# Holding an exonuclease domain with a nanobody: a walk through the interface

The target is an exonuclease domain-containing protein from Actinomycetota, and the binder is a nanobody of 119 residues. Everything below is modelled: the structures and the verdicts on binding both come from computation, and nothing has been measured in a lab.

Residues are numbered sequentially along each chain as shown, so the nanobody numbers do not follow an antibody numbering scheme.

Target sequence: MTDWTSLSFVVVDVEGNGHQPPDLVELAAVPIVGGVIGEPVSWLVKPDAPIKYFATRIHGLSNKDVADCPSFEAVKVDVLIALSHPAIVAHNAHVDLGVLQRKLTGWEPPEVFDTLKLARRLVPGLDSYRLGNLVETFSLAEGLPEDLSPHRAKYDALVAARLFVLLATKAASLEELRDRPPKEVDEDALF

Starting nanobody: QVQLVESGGGLVQAGGSLRLSCTASGRTGNIFFMAWFRQAPGKEREFLATVFWRSGLTYYMDSVKGRFTISRDKGKNTVYLQMDSLKPEDTAVYYCTALLSGSVARRYWGQGTQVTVSS

Predicted structure:
Amino acid sequence: MTDWTSLSFVVVDVEGNGHQPPDLVELAAVPIVGGVIGEPVSWLVKPDAPIKYFATRIHGLSNKDVADCPSFEAVKVDVLIALSHPAIVAHNAHVDLGVLQRKLTGWEPPEVFDTLKLARRLVPGLDSYRLGNLVETFSLAEGLPEDLSPHRAKYDALVAARLFVLLATKAASLEELRDRPPKEVDEDALF
Amino acid sequence: QVQLVESGGGLVQAGGSLRLSCTASGRTGNIFFMAWFRQAPGKEREFLATVFWRSGLTYYMDSVKGRFTISRDKGKNTVYLQMDSLKPEDTAVYYCTALLSGSVARRYWGQGTQVTVSS
């Protein structure tokens, strides 16, 4: 059984412009190394298409807020470096990975851990697995800086990182975290 | 706000070794990573290696993996690049970078140091 803390992870959260498919407005990355949640880093970028009003109502970022921000191309290399981990973590990961794969042409995602899927498997029976409900259920926002807000990338990445550590600790091994059974002798091998 | 100063460049024969240093000064409290890039004449600036500042975790591009080693000394705010088995194609200006996490990420560059590898 392999200790999950032997692998490093980067937890990501993306806030979009409200289009379909969404374009990047804000990205946060939170490293987890040796089981320890590190300091977040985040970028605010001017998206290729303007932010729709309903997206602003969710995350609070308007077109005025990003008018003078760099394009994603200007920060692309720094983002690639920050993502240089053997594993990536996100809540409902296909959304965040979809944005990143479109923006990072030629990038191959590493191994992906989805905290939504992990929470459903490892802590079944909750009314909701939305990140906000899990934050309340497990007190994941306790002690976070007061200037962080829900639905902003840095807040959401930090609480997703705390959720991941909780779930990975419950799984106890990298094999269980991957939903892989421990290696076993085939059925009926011995008593 | 942050100043980066590279040193250790120079002329070296193919097969030789060189160690670069880069020291950060100013408001350095939230360095996220430090990294090395290089730029050969007429080419674009190329990422080589990074060290994540708090954890010490490193990452290398394939072109230098096994030949170059990045390391850091947090007490001196200094990153190093040990370059072994140098080739003429390693000839370039080598740049240090630092990414600071702050309220949003901000990247700083050094002025560069010349490395010349002769046949």
């Amino acid at each position: 059984m392999t200790d999950w803390t032997s692998l490093s992870f980067v937890v990501v959260d993306v806030e979009g412009n409200g289009h379909q498919p969404p374009d990047l407005v804000e990205l946060a990355a939170v490293p987890i190394v040796g089981g320890v949640i590190g300091e977040p880093v985040s970028w605010l970028v001017k998206p290729d298409a303007p932010i729709k009003y309903f997206a602003t109502r969710i995350h609070g970022l308007s077109n005025k807020d990003v008018a003078d921000c760099p394009s994603f191309e200007a920060v692309k290399v720094d983002v690639l470096i920050a993502l240089s981990h053997p594993a990536i973590v996100a809540h409902n990961a296909h959304v965040d990975l979809g944005v990143l794969q479109r923006k990072l042409t030629g990038w191959e995602p590493p191994e992906v851990f989805d905290t939504l899927k992990l929470a459903r498997r490892l802590v079944p029976g909750l009314d909701s697995y939305r990140l906000g409900n899990l934050v309340e259920t497990f007190s994941l926002a306790e002690g976070l800086p007061e200037d962080l807000s829900p639905h902003r990338a840095k807040y959401d990445a930090l609480v997703a990182a705390r959720l991941f550590v909780l779930l990975a600790t419950k799984a106890a091994s990298l094999e269980e975290l991957r939903d892989r059974p421990p290696k076993e002798v085939d059925e009926d091998a011995l008593f | 706000q942050v100043q980066l100063v590279e040193s250790g460049g120079g002329l070296v024969q193919a097969g030789g070794s060189l160690r670069l240093s880069c020291t950060a000064s100013g408001r350095t409290g939230n360095i996220f990573f430090m990294a090395w890039f290089r730029q050969a004449p007429g080419k674009e600036r190329e990422f080589l290696a990074t060290v994540f500042w708090r954890s010490g975790l490193t990452y290398y591009m394939d072109s230098v993996k096994g030949r170059f080693t990045i390391s850091r000394d947090k007490g001196k705010n200094t990153v190093y690049l040990q370059m072994d088995s140098l080739k003429p194609e390693d000839t370039a200006v080598y740049y240090c970078t630092a990414l600071l996490s702050g309220s949003v990420a901000r990247r700083y560059w050094g002025q560069g140091t010349q490395v010349t590898v002769s046949s």

In the starting model, the nanobody covers a mostly greasy patch of the target. CDR1 supplies two aromatic side chains. Phe32 rests against the target's Pro31, Val41 and Ala82, while Phe33 meets Asp78 and Ile81. Framework residues Phe37 and Phe47 add to the contact around Ile81, joined by Thr50 from CDR2.

The rest of CDR2 spreads outward: Phe52 touches Ala82 and His85, Ser55 touches Val33, Tyr59 touches Ser84, and Arg54 forms a salt bridge with Glu39. CDR3 runs beside a target strand, where the backbones of Ala105 and the target's Ser42 hydrogen-bond to each other. Gly102 and Ser103 also use their backbones, reaching Lys154 and, for Ser103, Ser42 as well. Leu99 sits on Asp78, Ser101 on Val41, and Arg107 makes a salt bridge with Asp78.

Each candidate below changes two residues in the best design so far.

1. The replacements are Phe52Met and Ser55Ile, both in CDR2. According to the structural model, they sharply decrease binding to the target, so the starting design stays the best so far. Phe52 touched the target's Ala82 and His85; Met52 keeps only Ala82, though Leu57 next door picks up His85. Ile55 holds on to Val33 and adds Pro31. Greasy contact is therefore not scarce, and the loss may reflect a flexible methionine replacing a flat aromatic ring. The pair was tested together, so the blame can't be divided.

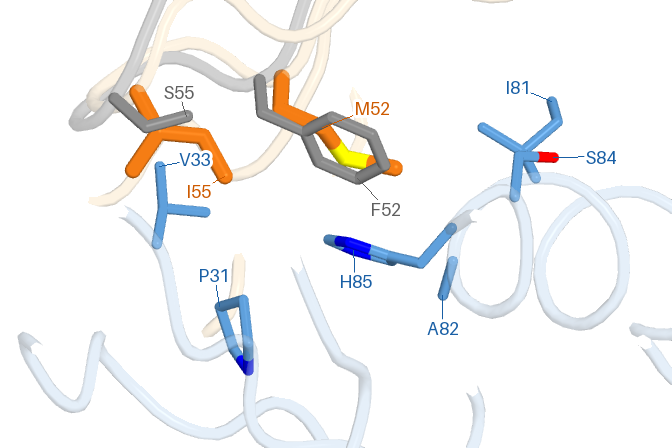
Phe52Met and Ser55Ile near the target's Pro31, Val33, Ala82 and His85, with old side chains in gray, new ones in orange and target residues in blue. Each close-up shows one of several predicted models, with close polar atoms joined by dashes; the text counts only contacts that most of the models share.

2. The replacements are Arg54Ser in CDR2 and Arg107Gln in CDR3. Against the best design so far, this candidate likely loses on binding by a wide margin, and it is set aside. Both arginines formed salt bridges, Arg54 with the target's Glu39 and Arg107 with its Asp78. Serine and glutamine are uncharged, so neither can replace those pairings. The model doesn't settle on a trustworthy placement for the new complex, so its contacts can't be read, and the two losses can't be told apart here.

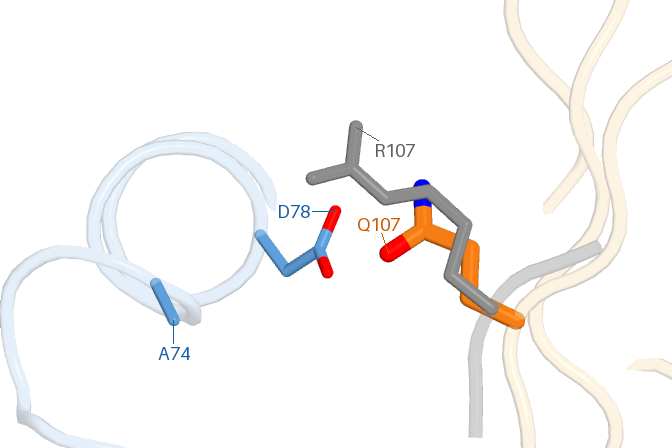
Arg107Gln, laid onto the earlier design's pose, near the target's Ala74 and Asp78.

3. The replacements are Leu57Tyr in CDR2 and Ser103Ala in CDR3. Predicted affinity after the pair stands above that of the best design so far, and both are carried forward. Leu57 only grazed the target's Ser8, Val33 and His85. Tyr57 sits firmly against all three and also reaches Pro86, which fits a larger aromatic side chain covering more surface. Ala103 keeps its backbone hydrogen bond to Ser42 but loses the one to Lys154. Tyr57 looks like the likelier source of the gain, though the pair was not separated.

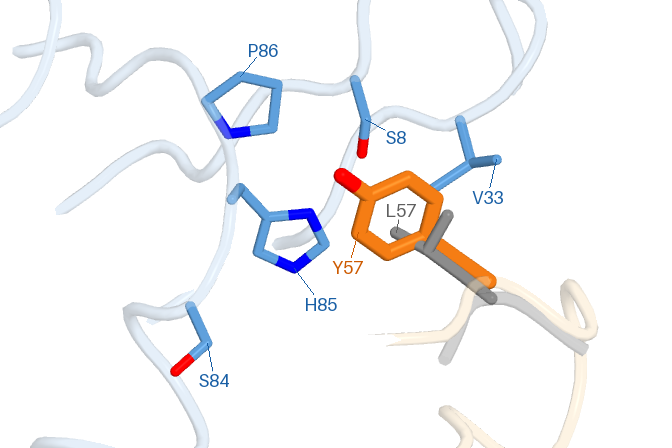
Leu57Tyr beside the target's Ser8, Val33, His85 and Pro86.

4. The replacements are Ser101Arg and Gly102Val, neighbors in CDR3. Owing to them, the complex is predicted to weaken greatly, and the best design so far is unchanged. Arg101 looks busy: it keeps Val41, forms a salt bridge with the target's Glu39 and hydrogen-bonds to the backbone of Pro40. Val102, however, loses the backbone hydrogen bond that Gly102 made to Lys154, and Ala103 loses its own to Ser42. The bulk added at a glycine position may disturb the loop, at a cost the new charge pairing doesn't repay.

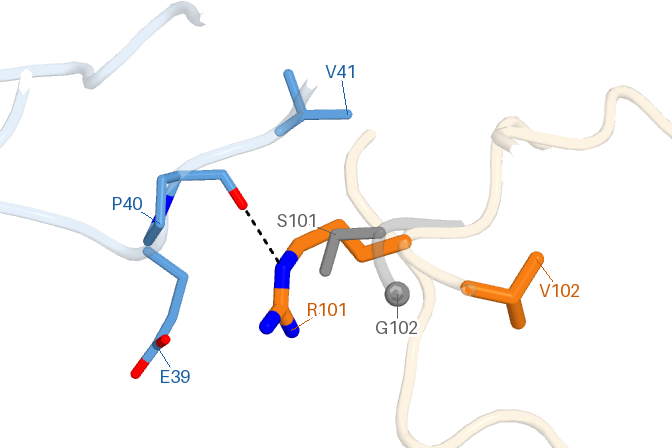
Ser101Arg and Gly102Val near the target's Glu39, Pro40 and Val41.

5. The replacements are Thr50His in CDR2 and Ser101Asp in CDR3. Should they be adopted, the target is expected to be held far more weakly, so they are dropped. Thr50 sat against the target's Ile81 and Ser101 against Val41, both greasy partners. Histidine is larger and more polar than threonine, and aspartate brings a charge, so each is probably a poor match for its neighbor. No reliable arrangement emerges for the altered complex, which leaves the details open.

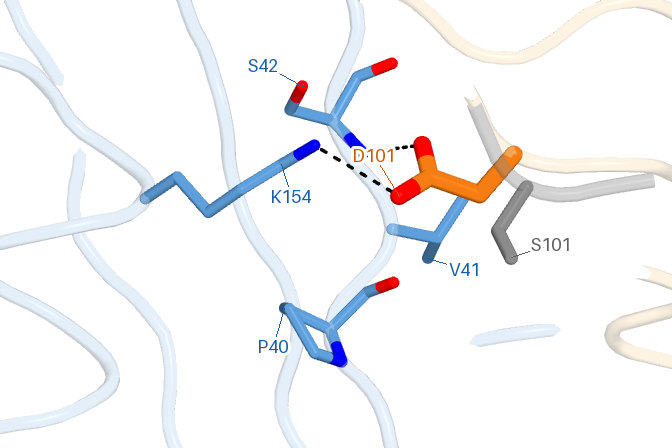
Ser101Asp near the target's Pro40, Val41, Ser42 and Lys154.

6. The replacements are Tyr57Pro in CDR2 and Gly102Asp in CDR3. My guess, from the predictions, is that the pair weakens binding severely; the best design so far keeps Tyr57 and Gly102. Tyr57 covered the target's Ser8, Val33, His85 and Pro86, whereas Pro57 touches only Val33. Asp102 still makes the backbone hydrogen bond to Lys154. The visible damage is therefore at position 57, where a small ring probably can't cover what tyrosine did, although a hidden cost at 102 can't be excluded.

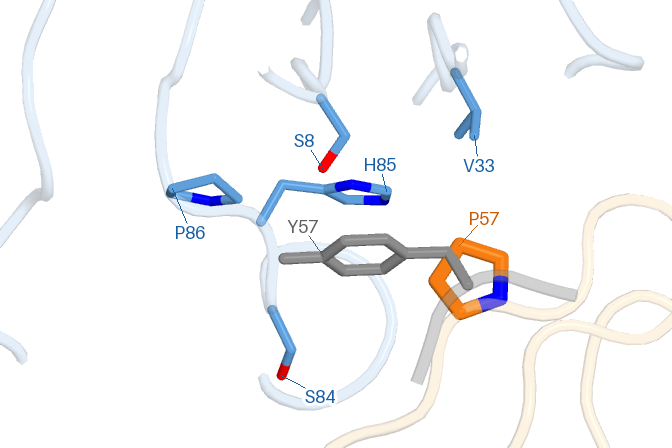
Tyr57Pro near the target's Ser8, Val33, His85 and Pro86.

7. The replacements are Gly102Ala and Arg107Ile, both in CDR3. According to the structural model, they decrease binding to the target by a large amount, and neither is kept. Gly102 gave a backbone hydrogen bond to the target's Lys154, and Arg107 paired its charge with Asp78. Isoleucine has no charge to offer that aspartate, which is a plausible reason for much of the loss. The modelled complex is too uncertain to show what either new residue touches.

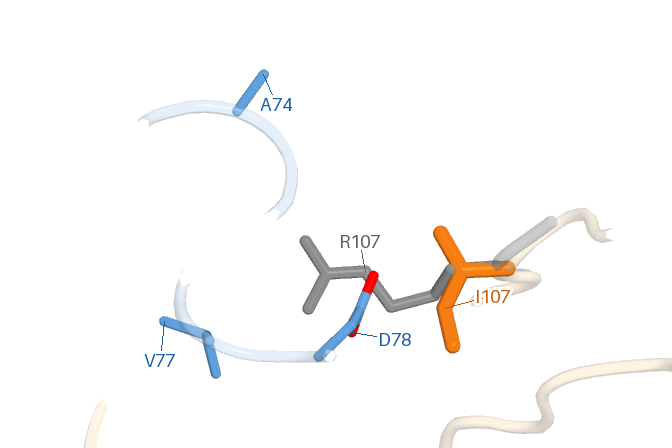
Arg107Ile, laid onto the earlier design's pose, near the target's Ala74, Val77 and Asp78.

8. The replacements are Tyr59Pro in CDR2 and Leu99Ile in CDR3. Against the best design so far, this candidate likely loses on binding, and it goes no further. Pro59 still touches the target's Ser84, as Tyr59 did. Ile99 keeps Asp78 but gives up Trp43, and Phe32 in CDR1 lets go of Ala82. Isoleucine is as greasy as leucine but branches differently, so shape may matter more than oiliness at 99. The smaller side chain at 59 could also contribute.

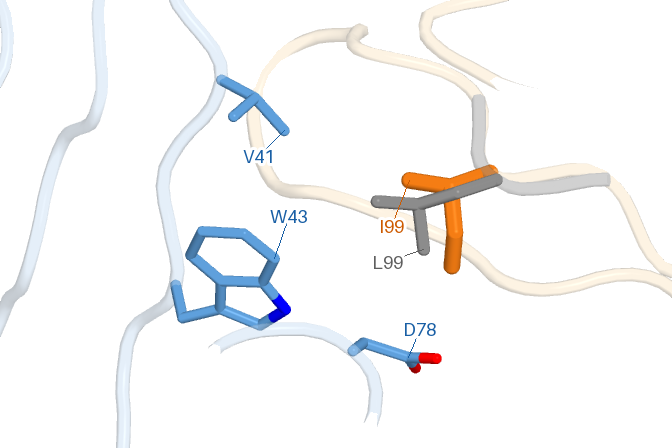
Leu99Ile near the target's Val41, Trp43 and Asp78.

9. The replacements are Gly29Asp in CDR1 and Arg54Ser in CDR2. Predicted affinity after the pair stands above that of the best design so far, and both are carried forward. The contacts don't explain this. Asp29 touches the target no more than Gly29 did, and Ser54 gives up both the packing and the salt bridge that Arg54 had with Glu39. One inference is that this salt bridge was worth little, since charged groups must shed water to pair. Which replacement helps remains unknown.

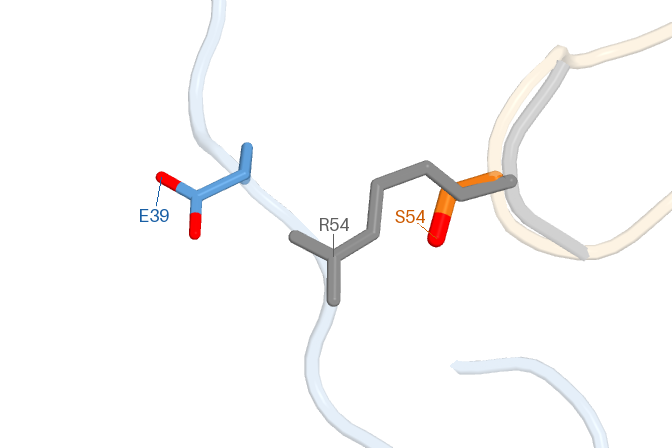
Arg54Ser near the target's Glu39.

10. The replacements are Phe32Val in CDR1 and Ala105Ile in CDR3. Owing to them, the complex is predicted to weaken greatly, and the best design so far stands. Phe32 touched the target's Pro31, Val41 and Ala82; Val32 has no lasting contact. Ile105 stays on Trp43 and adds Val41 and Ser42, but the backbone pairing with Ser42 disappears. Ser101, Gly102 and Ala103 also lose their listed contacts with Val41, Lys154 and Ser42 respectively. Valine is probably too small to fill the place of the phenylalanine ring.

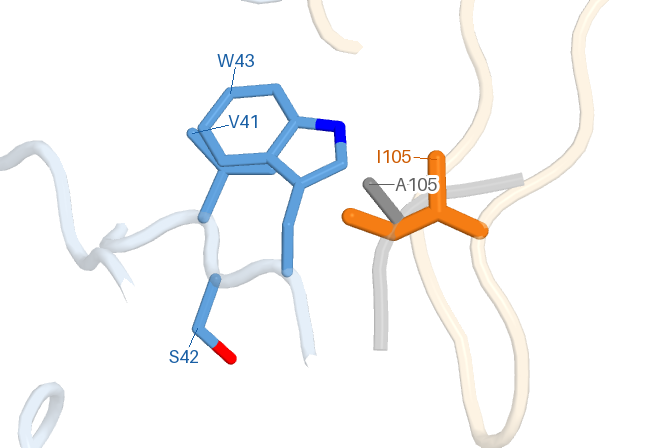
Ala105Ile near the target's Val41, Ser42 and Trp43.

11. The replacements are Phe32Tyr and Phe33Ala, side by side in CDR1. Should they be adopted, the target is expected to be held more weakly, so both are left out. Tyr32 keeps all of Phe32's partners: Pro31, Val41 and Ala82. Ala33 hardly reaches the target's Ile81, which Phe33 had covered. Ala35 moves onto Ile81, while Phe47 and Phe52 gain Ser84, yet these additions don't rescue the prediction. The likeliest reason is the greasy bulk missing at 33.

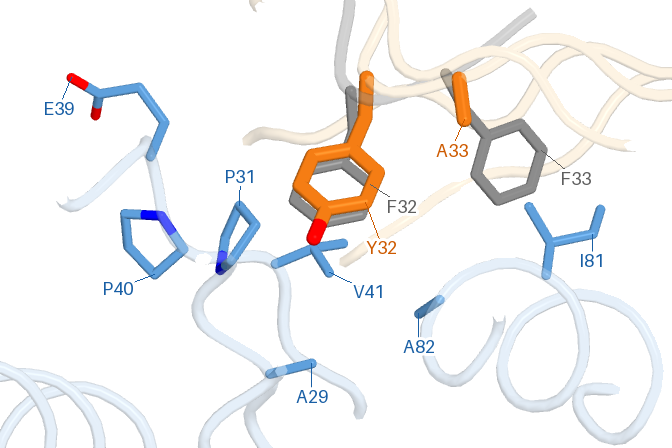
Phe32Tyr and Phe33Ala near the target's Pro31, Val41, Ile81 and Ala82.

12. The replacements are Phe33Met in CDR1 and Thr50Tyr in CDR2. My guess, from the predictions, is that the pair weakens binding severely, and the best design so far keeps Phe33 and Thr50. Both original residues met the target's Ile81. Tyrosine is much larger than threonine, so crowding around that isoleucine is a reasonable suspicion. The model gives no dependable placement for this complex, so the suspicion can't be checked against new contacts.

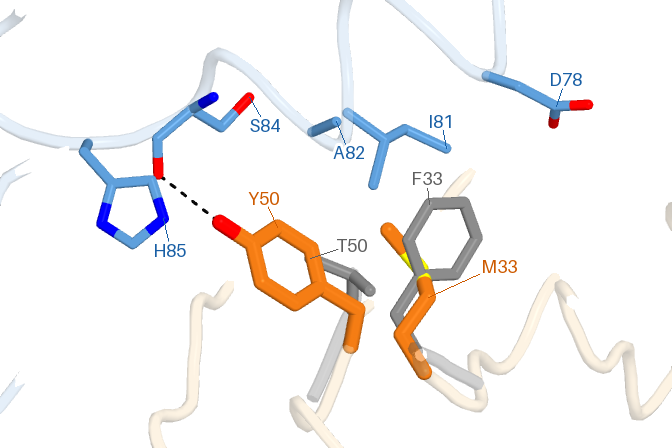
Thr50Tyr and Phe33Met near the target's Asp78, Ile81, Ala82 and Ser84.

13. The replacements are Phe32Tyr in CDR1 and Val104Thr in CDR3. According to the structural model, they leave binding to the target about unchanged, and without a gain they are not carried forward. Tyr32 keeps the target's Pro31 and Val41 but loses Ala82. Thr104 uses its side chain to hydrogen-bond to the backbone of Leu44, where Val104 had only grazed Ser42 and Leu44. Meanwhile, Ala103 loses its backbone hydrogen bond to Lys154. Small gains and losses may simply cancel.

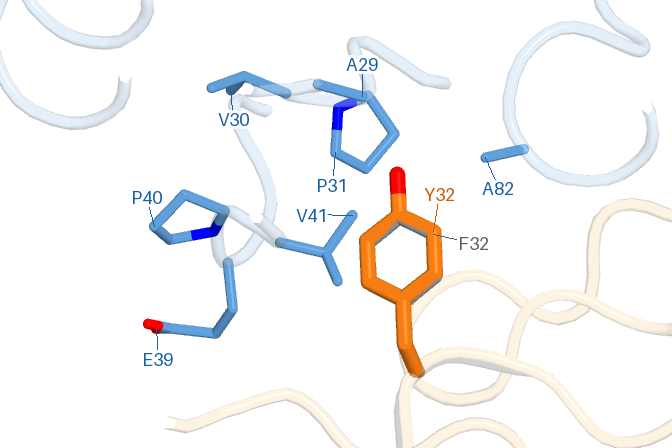
Phe32Tyr near the target's Pro31, Val41 and Ala82.

14. The replacements are Phe32Met in CDR1 and Ser101Ala in CDR3. Against the best design so far, this candidate likely loses on binding by a wide margin, and it is rejected. Met32 still touches the target's Pro31 and Val41 but not Ala82, which Phe33 now reaches instead. Ala101 remains on Val41. So modest a change in contacts doesn't account for so large a drop. A floppy methionine in place of a rigid ring is one possible cause.

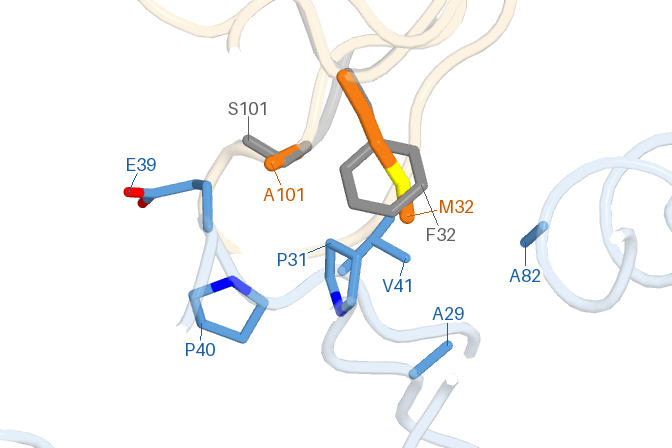
Phe32Met and Ser101Ala near the target's Pro31, Val41 and Ala82.

15. The replacements are Leu99Phe and Ser101Ala, both in CDR3. Predicted affinity after the pair stands far below that of the best design so far, which is kept. Phe99 gains contact, adding the target's Val41 and Trp43 to Asp78, and Ala101 stays on Val41. Elsewhere, Phe32 loses Ala82, Gly102 loses its backbone hydrogen bond to Lys154, and Ala103 loses its own to Ser42. The larger ring may push the loop out of position, gaining surface at 99 while costing the backbone its grip.

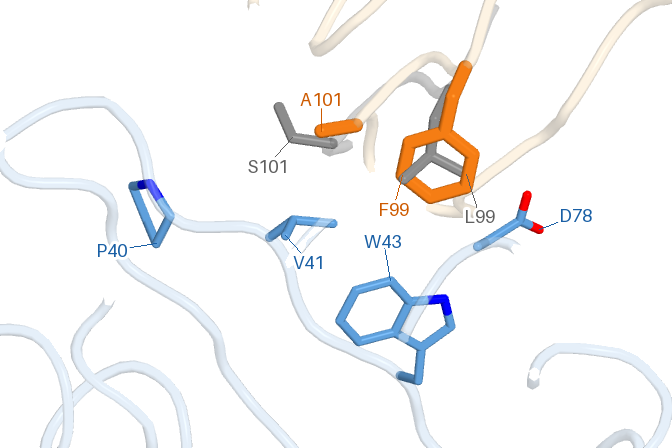
Leu99Phe and Ser101Ala near the target's Val41, Trp43 and Asp78.

16. The replacements are Phe32Ser and Phe33Leu in CDR1. Owing to them, the complex is predicted to weaken greatly, and neither is adopted. Ser32 only brushes the target's Val41, having lost Pro31 and Ala82, while Leu33 still sits on Ile81. Ser101 also loses Val41, and Ala103 loses its backbone hydrogen bond to Lys154. A small polar side chain is a poor substitute for phenylalanine against greasy neighbors, which probably explains part of the loss.

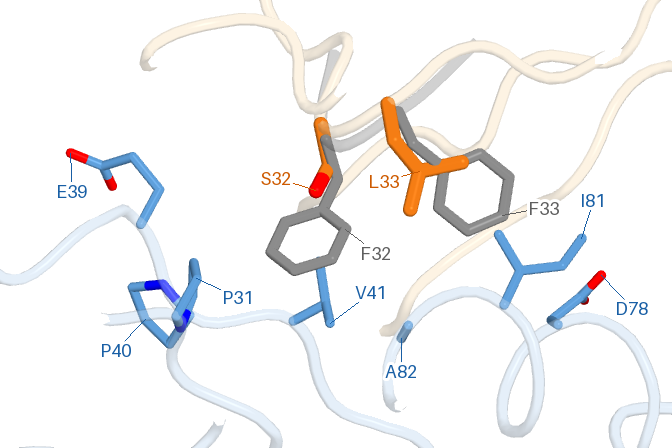
Phe32Ser and Phe33Leu near the target's Pro31, Val41, Ile81 and Ala82.

17. The replacements are Ser55Glu and Tyr57Thr, both in CDR2. Should they be adopted, the target is expected to be held more weakly, so the best design so far remains in place. Glu55 keeps Ser55's contact with the target's Val33. Thr57 barely meets Val33 and loses Ser8 and His85, both of which Tyr57 covered. The smaller side chain at 57 is the clearest reason on view, though a charge beside greasy Val33 may add to the cost.

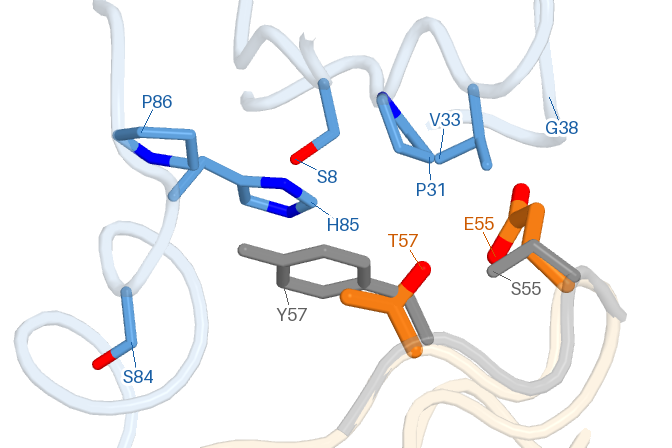
Tyr57Thr and Ser55Glu near the target's Ser8, Val33 and His85.

The overall best is the candidate with Gly29Asp and Arg54Ser added to Leu57Tyr and Ser103Ala. Its predicted binding is far better than that of the starting design, and its modelled interface is confident.

Final nanobody: QVQLVESGGGLVQAGGSLRLSCTASGRTDNIFFMAWFRQAPGKEREFLATVFWSSGYTYYMDSVKGRFTISRDKGKNTVYLQMDSLKPEDTAVYYCTALLSGAVARRYWGQGTQVTVSS

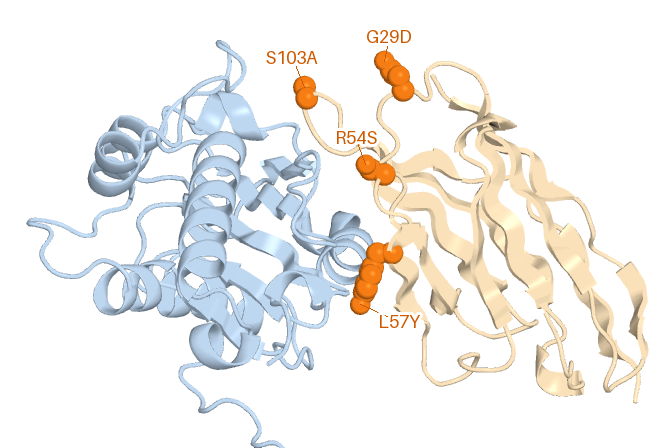
The whole final complex, with the target in pale blue, the nanobody in pale orange and the side chains that differ from the start as orange spheres.

What does this target want from a binder? The predictions favor an aromatic side chain at 32, set against the target's Pro31, Val41 and Ala82. Valine, methionine and serine all appear in badly weakened pairs, while tyrosine appears in one level pair and one weaker one. Phenylalanine also looks best at 33, over Ile81, since alanine, methionine and leucine each came with a loss. Beside it, Thr50 is better left small: histidine and tyrosine both accompanied large drops.

On the CDR2 side, tyrosine at 57 is the clearest preference, covering Ser8, Val33 and His85 where proline and threonine fall short. Phe52 and Tyr59 also seem worth keeping, though each was tested only once and in company. The salt bridge from Arg54 to Glu39 appears dispensable, because a better design lacks it.

Arg107 is another matter. Both uncharged replacements came with large losses, so a positive charge facing Asp78 looks valuable. Elsewhere in CDR3, the predictions favor leucine at 99, serine at 101 and glycine at 102, with small alanines at 103 and 105 beside the strand. Every change tried at 99, 101 and 102 came with a loss, though always alongside another replacement.

The main things to avoid are shrinking the aromatic residues, crowding Ile81, and trading CDR3's backbone hydrogen bonds for extra side-chain contact. More contact did not reliably mean stronger predicted binding.